Mutations in an antibody Fv directed at a bacterial DUF5615 domain-containing protein

The starting antibody Fv covers a largely helical surface of a bacterial DUF5615 domain-containing protein, along with a neighbouring loop and strand, where aliphatic side chains lie among charged ones. All structures and binding outcomes described here are computational predictions, and none comes from an assay.

Target: MKIKLDENMPAGLVKVLGNLGHDVVPVPDEGLGGRGDLEIWEAAQRVGRFLITQDLDFSDVYRYKPGTHNGIMVVRLRSPGRLALLEKVREIFQTEDTSKWRGSFIVLTDRKIRIRTPQAANAEN

Starting design: VH: QVQLLQSGAELVRPGASVTLSCKASGYTFTSLIMHWVKQTPVRGLDWIGAFDPFTDEKASNQKVKGRAILTADKSSSTAYMELRSLTSEDSAVYYCTRAGPLFAFDVWGTGTTVTVSS VL: DVLMTQTPLSLPVSLGGQASISCRSSQSLLFFNGNDDLEWYLQKPGQSPKLLIYKASNRFSGVPDRFSGSGSGTDFTLKISRVETEDLGVYYCFQRFGDTSTFGGGTKLEIK

Structure prediction before any mutation:
């Protein structure tokens, strides 16, 4: 899967997710470091990338409706250290079926993962 | 067969440094995070820190912050912990252990006894 | 930091009897998939620790079914039925949270 990694995520995830077979590009490598959320979002969509971020400004499923974009995961872990966050995201990518994530809206918390696929979003309407 | 082979016992003076080694075999060294655990009779097991040889990311507890230097030599599949500015409170058995495929410490080293004495 | 409180500190039992060890965390260990990031380890005299239970309730390969882990959130229990001499030693619970991981204080299982 093609992934864009927001600057608030551990940089080590580029190597970790790459080792799992994903094409991962961090924000700083594309010259977007320090840019606003809209610019990061548009850049990810322009190149067809799934976005992973900790920014809660991306949390609105009605603004980021599944099936209208290339997919996004908003990570909301309580008090995460960088190594612990890296380890948890690695575990998720190894243990979950990620084939459904393209075009989906995903919120990851300590307590649950909420996946709104394009198909599930249609059923909810 | 997965093994973690630790270096031999150390006798050191207060204020000195010591480097402990943990040689991994039987698995891809860079695929799993290496952890270090201290053991004393009074406190039992205390987690010291971790080093990911794939990403070079690391963490350590606050009690050893700045004194414990976690590294690895990927070509020899060996993890290292350097403890600096030793005191008698650092006298302990030190284990290396890996976070295995189940994300738990499934393989432990045999331990290295460090004795800090004047 | 997450505080892990184990009780009792010492647990005398009869051979063939039951043992129950409690572990309480200062914060919930429950993760999104319904698993708790809580592990149990046994250290027998003169040996390195070894893994018994992971994700609060899963027995590691080779661990007898007389060991069972239960609980969720902040309260966890390790139960040992039909205690044998090979079960003697110190039991530790363990959690990982943020950049800091912590063991409980240990419970020494010994024969009455």
């Amino acid at each position: 899967m093609k992934i864009k990694l927001d600057e608030n995520m551990p940089a080590g995830l580029v190597k970790v997710l790459g080792n799992l077979g994903h094409d991962v590009v961090p924000v700083p490598d594309e010259g977007l470091g320090g840019r606003g959320d809209l610019e990061i979002w548009e850049a990810a969509q322009r190149v067809g990338r799934f976005l992973i971020t900790q920014d809660l400004d991306f949390s609105d499923v009605y603004r980021y409706k599944p099936g209208t974009h290339n997919g996004i995961m908003v990570v909301r872990l309580r008090s995460p250290g960088r190594l612990a966050l890296l380890e948890k995201v690695r575990e998720i990518f190894q243990t979950e079926d990620t084939s459904k994530w393209r075009g989906s809206f995903i919120v990851l918390t300590d307590r649950k993962i909420r996946i709104r696929t394009p198909q599930a979003a249609n059923a909810e309407n | 067969q997965v093994q973690l082979l630790q270096s031999g016992a150390e006798l050191v003076r207060p204020g000195a440094s010591v480097t402990l080694s943990c040689k991994a075999s039987g698995y891809t060294f860079t695929s799993l995070i290496m952890h270090w655990v201290k053991q004393t009779p009074v406190r039992g097991l205390d987690w010291i820190g971790a080093f990911d040889p794939f990403t070079d990311e690391k963490a350590s507890n606050q009690k050893v912050k700045g004194r414990a230097i976690l590294t690895a030599d990927k070509s020899s599949s060996t993890a290292y912990m350097e403890l600096r500015s030793l005191t008698s409170e650092d006298s302990a058995v030190y284990y290396c252990t890996r976070a295995g495929p189940l994300f738990a410490f499934d393989v432990w080293g045999t331990g290295t006894t460090v004795t800090v004495s004047s | 930091d997450v505080l892990m409180t184990q009780t009792p500190l010492s647990l005398p039992v009869s051979l063939g009897g039951q043992a129950s060890i409690s572990c309480r965390s200062s914060q919930s260990l429950l993760f999104f998939n319904g698993n708790d990031d809580l592990e149990w380890y046994l250290q027998k005299p003169g040996q390195s620790p070894k893994l018994l239970i992971y994700k609060a309730s899963n027995r590691f390969s080779g661990v007898p079914d007389r060991f069972s882990g239960s609980g969720s959130g902040t309260d966890f229990t390790l139960k040992i039925s039909r205690v044998e001499t090979e079960d003697l030693g110190v039991y530790y619970c363990f959690q990982r949270f943020g950049d800091t991981s912590t063991f409980g204080g240990g419970t020494k299982l010994e024969i009455k």

Numbering is sequential along each chain. Antibody residues are marked heavy-chain or light-chain, and their contact partners all belong to the target. Each candidate is compared with the baseline, the best design so far.

1. In the light-chain Asn33Asp variant, predicted recognition of the target is poorer than in the baseline. This CDR-L1 asparagine has no consistent partner, and the variant cannot be placed reliably, so contacts do not explain the decline.

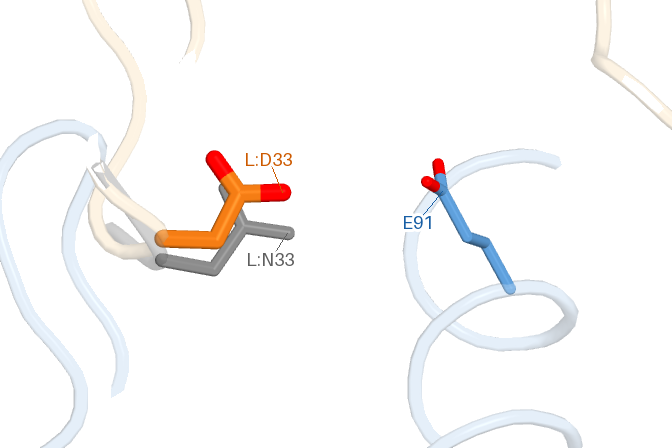
Light-chain Asn33Asp near target Glu91, with the old side chain gray, the new one orange and target residues blue. Here and below, any dashes link polar atoms that lie close in one sampled model; the discussion ignores those that don't recur across predictions.

2. Heavy-chain Ser31Trp/Phe54Leu/Glu57Asp greatly strengthens the modelled interaction and becomes the baseline. In CDR-H1, a serine that grazes Arg90 gives way to a tryptophan resting on Lys15. In CDR-H2, leucine keeps the phenylalanine's packing against Lys15 but loses Val16, Asn19 and the backbone hydrogen bond to Lys15. The shorter aspartate retains Leu83 and adds Arg82. Burial of the indole and an acid beside arginine may both help, but neither effect is isolated.

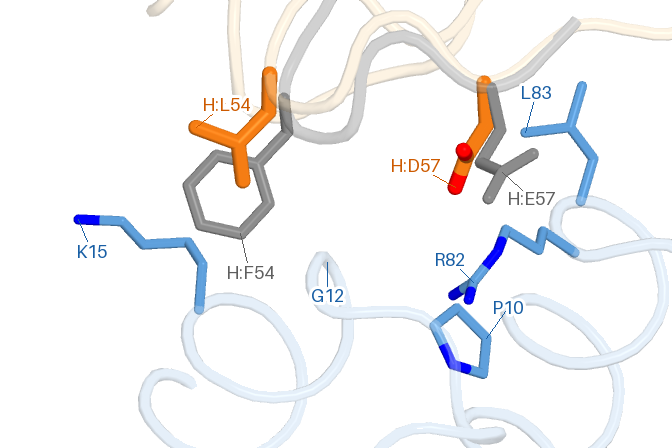
Heavy-chain Glu57Asp and Phe54Leu near target Lys15, Arg82 and Leu83, with the old binder laid onto the new pose.

3. Following heavy-chain Ile33His/Asp57Phe with light-chain Asp99Glu, the predicted complex is far less stable. In the baseline, the isoleucine lies against Leu83 and Leu86, heavy-chain Asp57 meets Arg82 and Leu83, and light-chain Asp99 hydrogen-bonds to the Gly81 backbone. The variant has no dependable pose. A polar histidine may suit the leucines poorly, though any of the mutations could be responsible.

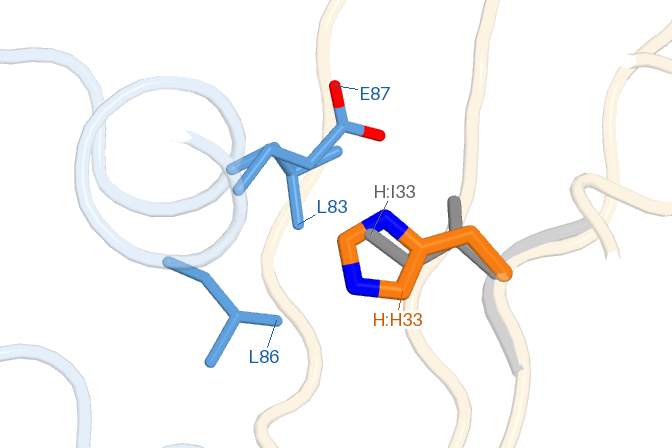
Heavy-chain Ile33His near target Leu83, Leu86 and Glu87, with the variant laid onto the earlier pose.

4. Computed against the baseline, light-chain Asn33Arg is negative for binding. The asparagine, which now hydrogen-bonds to Glu91 and Thr95, is replaced by an arginine that forms a salt bridge with Glu96. The antibody shifts, separating heavy-chain Trp31 from Lys15 and heavy-chain Ile33 from Leu86. The new ion pair apparently does not repay the rearrangement.

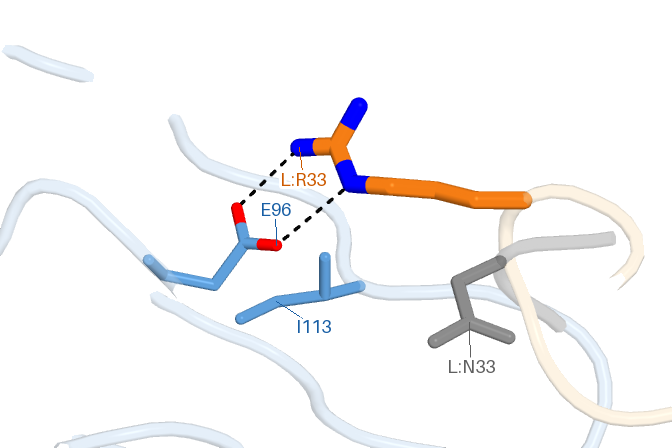
Light-chain Asn33Arg near target Glu96 and Ile113, with the old binder laid onto the new pose.

5. Heavy-chain Phe103His with light-chain Asn33Tyr makes the antibody far inferior to the baseline in predicted binding. The CDR-H3 phenylalanine spans Arg90, Glu91 and Gln94, whereas histidine keeps only Glu91. Tyrosine gives up the asparagine's hydrogen bonds and merely brushes Arg111 and Ile113. Both losses plausibly contribute.

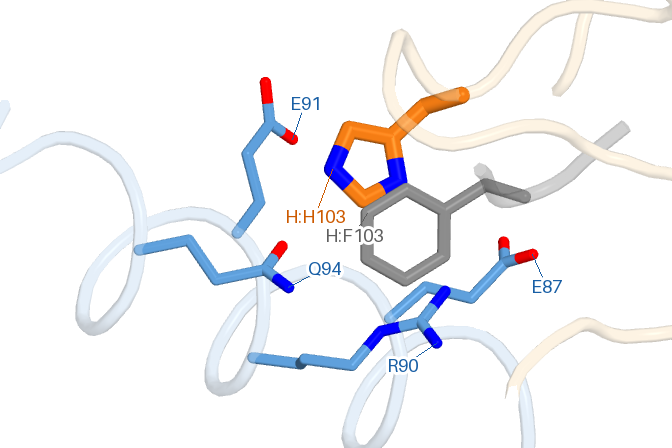
Heavy-chain Phe103His near target Glu87, Arg90, Glu91 and Gln94.

6. Given light-chain Phe32Ser, binding is expected to be greatly diminished. This CDR-L1 ring sits among Ile92, Glu96, Leu108, Arg111, Lys112 and Ile113, while its backbone hydrogen-bonds to that of Asp110. No reliable pose emerges with serine, which is probably too small and polar to fill this partly hydrophobic site.

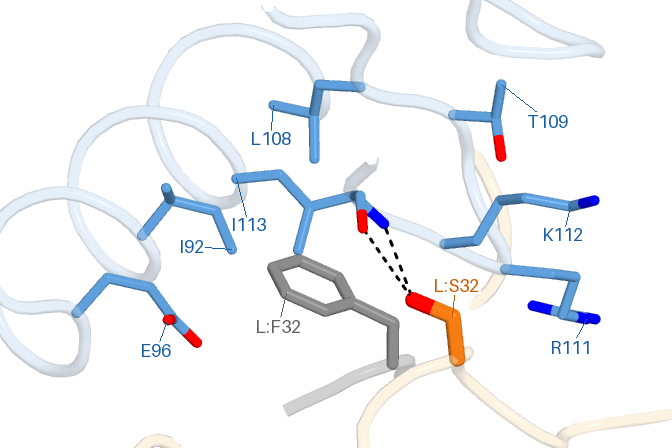
Light-chain Phe32Ser among target Ile92, Glu96, Leu108 and Ile113.

7. In the light-chain Phe32Tyr variant, predicted recognition is improved, and the mutation is carried forward. Tyrosine preserves most of the ring packing and the backbone bond to Asp110, and adds a hydrogen bond to Glu96. Its hydroxyl likely satisfies the polar edge of the site without sacrificing aromatic bulk.

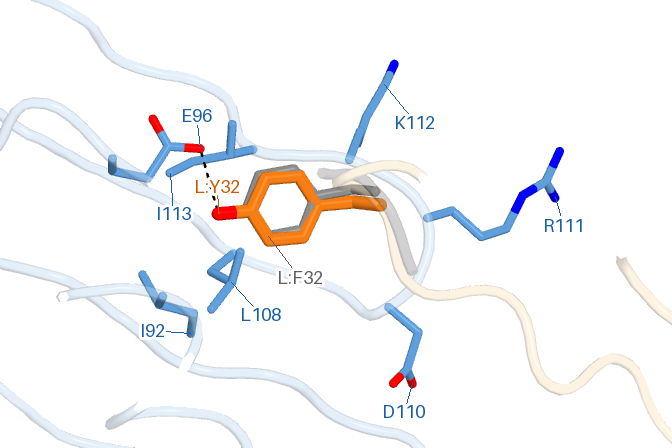
Light-chain Phe32Tyr among target Glu96, Leu108, Asp110 and Ile113.

8. Heavy-chain Phe103Trp with light-chain Leu30Asn/Phe31Tyr greatly weakens the modelled interaction. In the baseline, heavy-chain Phe103 contacts Glu87 and Arg90, light-chain Phe31 lies against Lys88, Glu91, Ile92 and Asp110, and the leucine is peripheral. The larger aromatics may crowd their sites, but the variant's placement is too uncertain to show this.

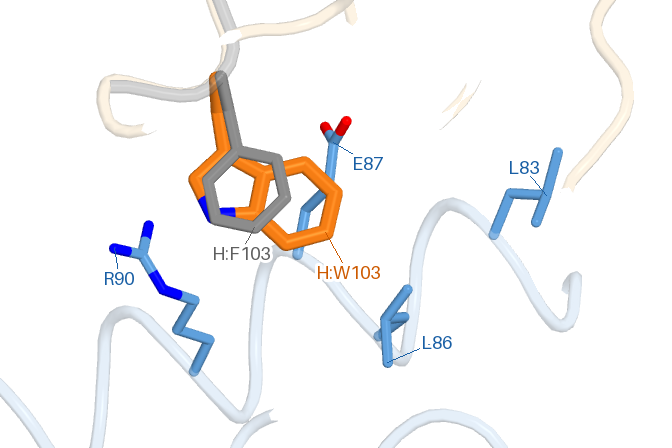
Heavy-chain Phe103Trp near target Leu83, Leu86, Glu87 and Arg90, with the variant laid onto the earlier pose.

9. Following heavy-chain Phe51Val, the predicted complex is about equally stable, and the baseline stands. This CDR-H2 phenylalanine only skims Leu83, and valine has no lasting contact. Some contacts are exchanged elsewhere, but the ring itself seems to contribute little.

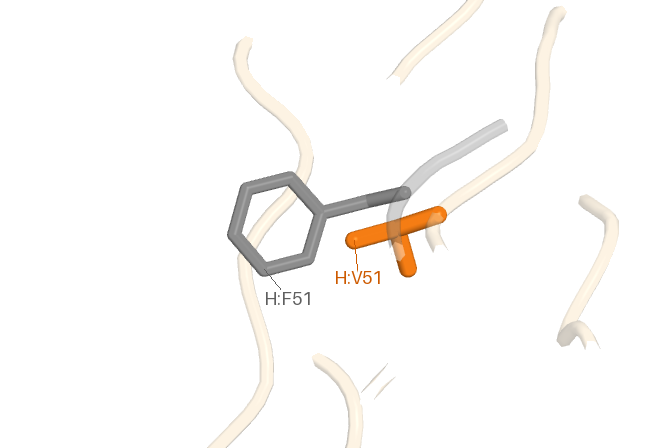
Heavy-chain Phe51Val, with no target residue close enough to be drawn.

10. Heavy-chain Ile33Tyr/Ala59Leu is computed to be strongly negative for binding. Tyrosine meets Leu83 and Leu86 as isoleucine does, and leucine turns the alanine's glancing contact with Leu83 into packing. Heavy-chain Asp57 loses Leu83, and light-chain Asp99 loses its bond to Gly81. Crowding around Leu83 is possible, though the contacts do not account for so large a decline.

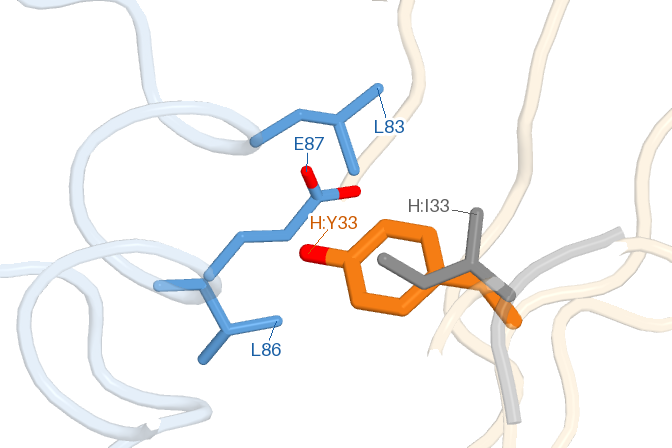
Heavy-chain Ile33Tyr near target Leu83, Leu86 and Glu87.

11. Heavy-chain Asp52Phe makes the antibody superior in predicted binding and enters the baseline. The CDR-H2 aspartate scarcely reaches Leu83 and Leu86, whereas phenylalanine packs against both and against Val16. Covering this aliphatic patch with a ring instead of a carboxylate probably explains the gain. Heavy-chain Trp31 also moves from Lys15 onto Val16, Asn19 and Leu20.

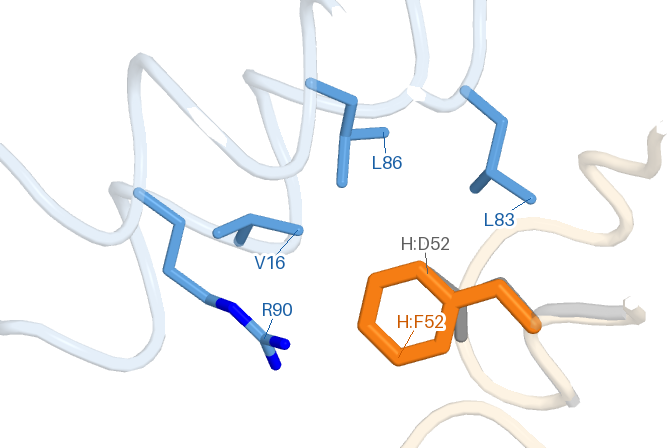
Heavy-chain Asp52Phe near target Val16, Leu83 and Leu86, with the old binder laid onto the new pose.

12. Given heavy-chain Ile33Leu/Lys58Ser, expected binding is essentially unaltered, and neither mutation is kept. Leucine reproduces the isoleucine's contacts with Leu83 and Glu87, while serine, like lysine, hardly reaches Leu83. A similarly sized aliphatic residue appears to be tolerated at heavy-chain position 33.

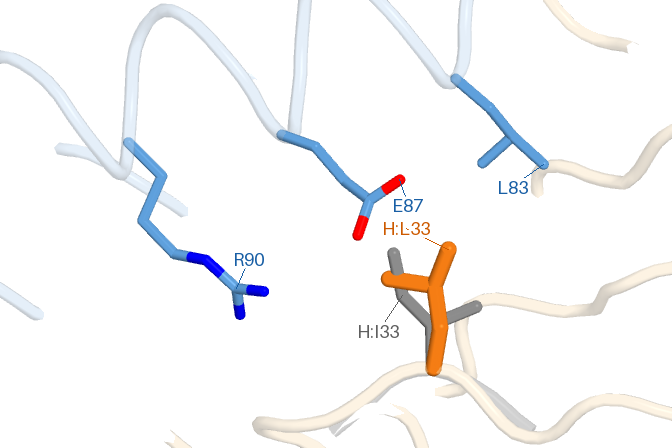
Heavy-chain Ile33Leu near target Leu83, Glu87 and Arg90.

13. In the variant combining heavy-chain Ala50Pro/Phe103Leu with light-chain Phe31Glu, predicted recognition is far poorer. Proline gains packing against Leu83, but leucine only grazes Glu91, on which the CDR-H3 ring rests in the baseline. Glutamate trades packing against Lys88, Ile92 and Asp110 for a salt bridge with Lys88, and light-chain Tyr32 loses its hydrogen bonds to Thr95 and Glu96. Together, these losses seem to outweigh the new contacts.

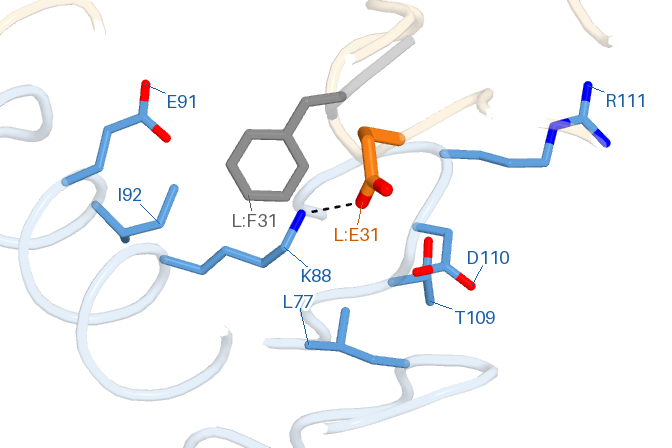
Light-chain Phe31Glu near target Lys88, Glu91, Ile92 and Asp110.

14. Light-chain Phe31Asp/Asn33Asp strengthens the modelled interaction and becomes the baseline. Light-chain position 31 leaves Lys88 and Ile92 for Arg78, remaining beside Asp110 despite the like charge. Light-chain position 33, without a stable partner in the preceding baseline, now forms a salt bridge with Arg114, hydrogen-bonds to Thr109 and the Arg111 backbone, and packs against Arg111 and Lys112. Light-chain Tyr32 loses Ile92 and Thr95. The more acidic loop appears to settle against the target's basic residues. Because Asn33Asp alone is unfavorable in candidate 1, its value here probably depends on the accompanying mutation or on those adopted since.

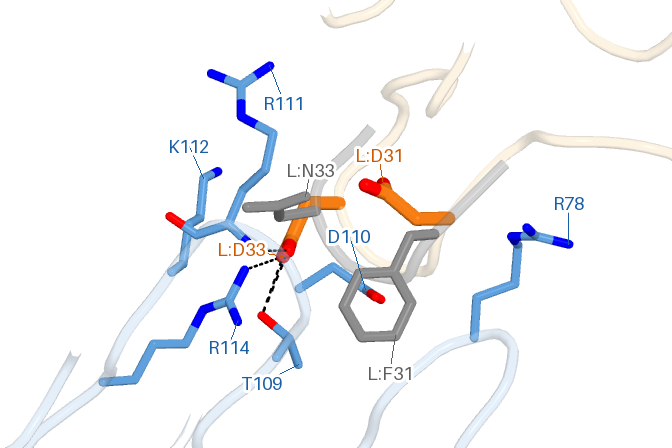
Light-chain Phe31Asp/Asn33Asp near target Arg78, Asp110, Arg111 and Arg114, with the old binder laid onto the new pose.

15. Following light-chain Leu29Met/Asp31Glu/Asp33Glu, the predicted complex is less stable. None of the new residues holds a contact, so the aspartates' network with Arg78, Thr109, Arg111 and Arg114 disappears, as does the leucine's slight touch on Arg78. Charge is conserved, which suggests that side-chain length matters, although the methionine may share responsibility.

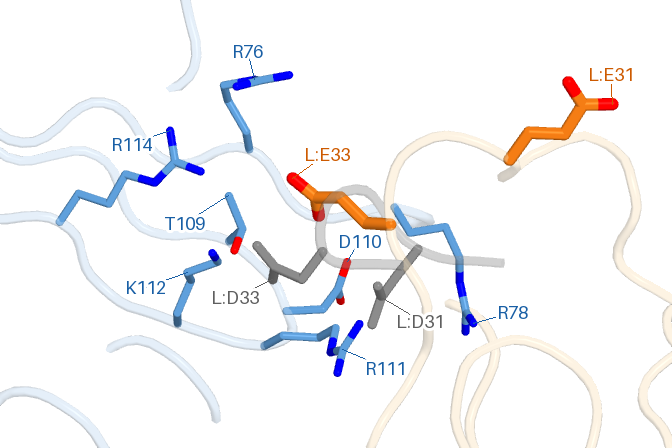
Light-chain Asp31Glu and Asp33Glu near target Arg78, Thr109, Arg111 and Arg114.

16. Computed against the baseline, heavy-chain Asp57Ser with light-chain Leu29Asp is negative for binding. Serine still touches Arg82 but cannot keep the salt bridge, while the new aspartate converts a marginal contact with Arg78 into an ion pair. Heavy-chain Lys58 loses its backbone hydrogen bond to Arg82, and heavy-chain Phe103 loses Glu87 and Lys88. The added light-chain charge apparently fails to offset these losses.

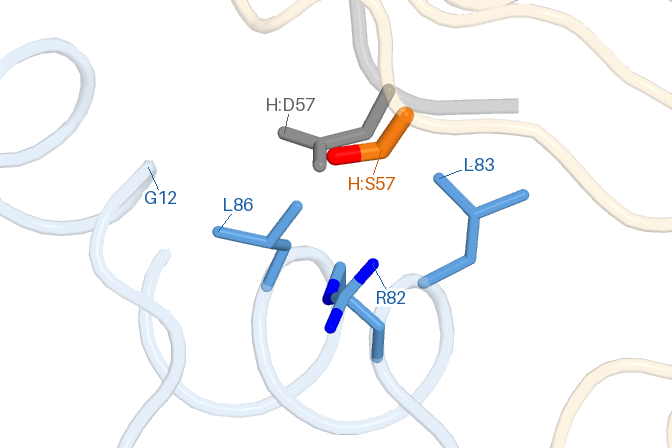
Heavy-chain Asp57Ser near target Gly12, Arg82, Leu83 and Leu86.

The best design overall is candidate 14, which carries heavy-chain Ser31Trp/Asp52Phe/Phe54Leu/Glu57Asp and light-chain Phe31Asp/Phe32Tyr/Asn33Asp. Its predicted binding is far better than that of the starting design, and its interface is modelled with confidence.

Final design: VH: QVQLLQSGAELVRPGASVTLSCKASGYTFTWLIMHWVKQTPVRGLDWIGAFFPLTDDKASNQKVKGRAILTADKSSSTAYMELRSLTSEDSAVYYCTRAGPLFAFDVWGTGTTVTVSS VL: DVLMTQTPLSLPVSLGGQASISCRSSQSLLDYDGNDDLEWYLQKPGQSPKLLIYKASNRFSGVPDRFSGSGSGTDFTLKISRVETEDLGVYYCFQRFGDTSTFGGGTKLEIK

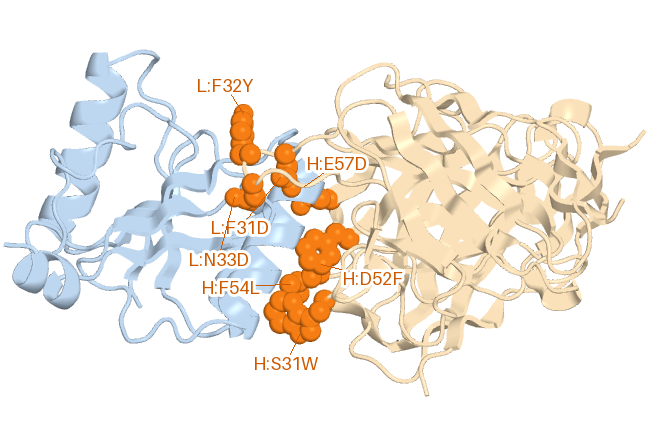
The whole final complex, with the target pale blue, the binder pale orange and side chains that differ from the start as orange spheres.

On the target's helices, the predictions favor hydrophobic cover. Heavy-chain Phe52 lies on Val16 and Leu86, and heavy-chain Trp31 on Val16, Asn19, Leu20 and Arg90. Heavy-chain position 33 suits isoleucine or leucine against Leu83, and heavy-chain position 103 suits phenylalanine across Glu87, Lys88 and Glu91. At the edge of this patch, heavy-chain Asp57 pairs with Arg82, while light-chain Asp99 hydrogen-bonds to the backbone from Arg82 to Ala84.

Near Arg78, Arg111 and Arg114, the predictions favor short acids together at light-chain positions 31 and 33. Tyrosine is preferred between them, although that preference is established before it moves to its final site along Arg76, Leu77 and Arg78. Serine at light-chain position 32 and arginine at light-chain position 33 are disfavored where tested. On the weaker evidence of combined mutations, the predictions also discourage lengthening the CDR-L1 aspartates, removing the acid at heavy-chain position 57, replacing heavy-chain Phe103, and placing histidine or tyrosine at heavy-chain position 33. A new salt bridge is no assurance of better predicted binding when existing packing is lost with it.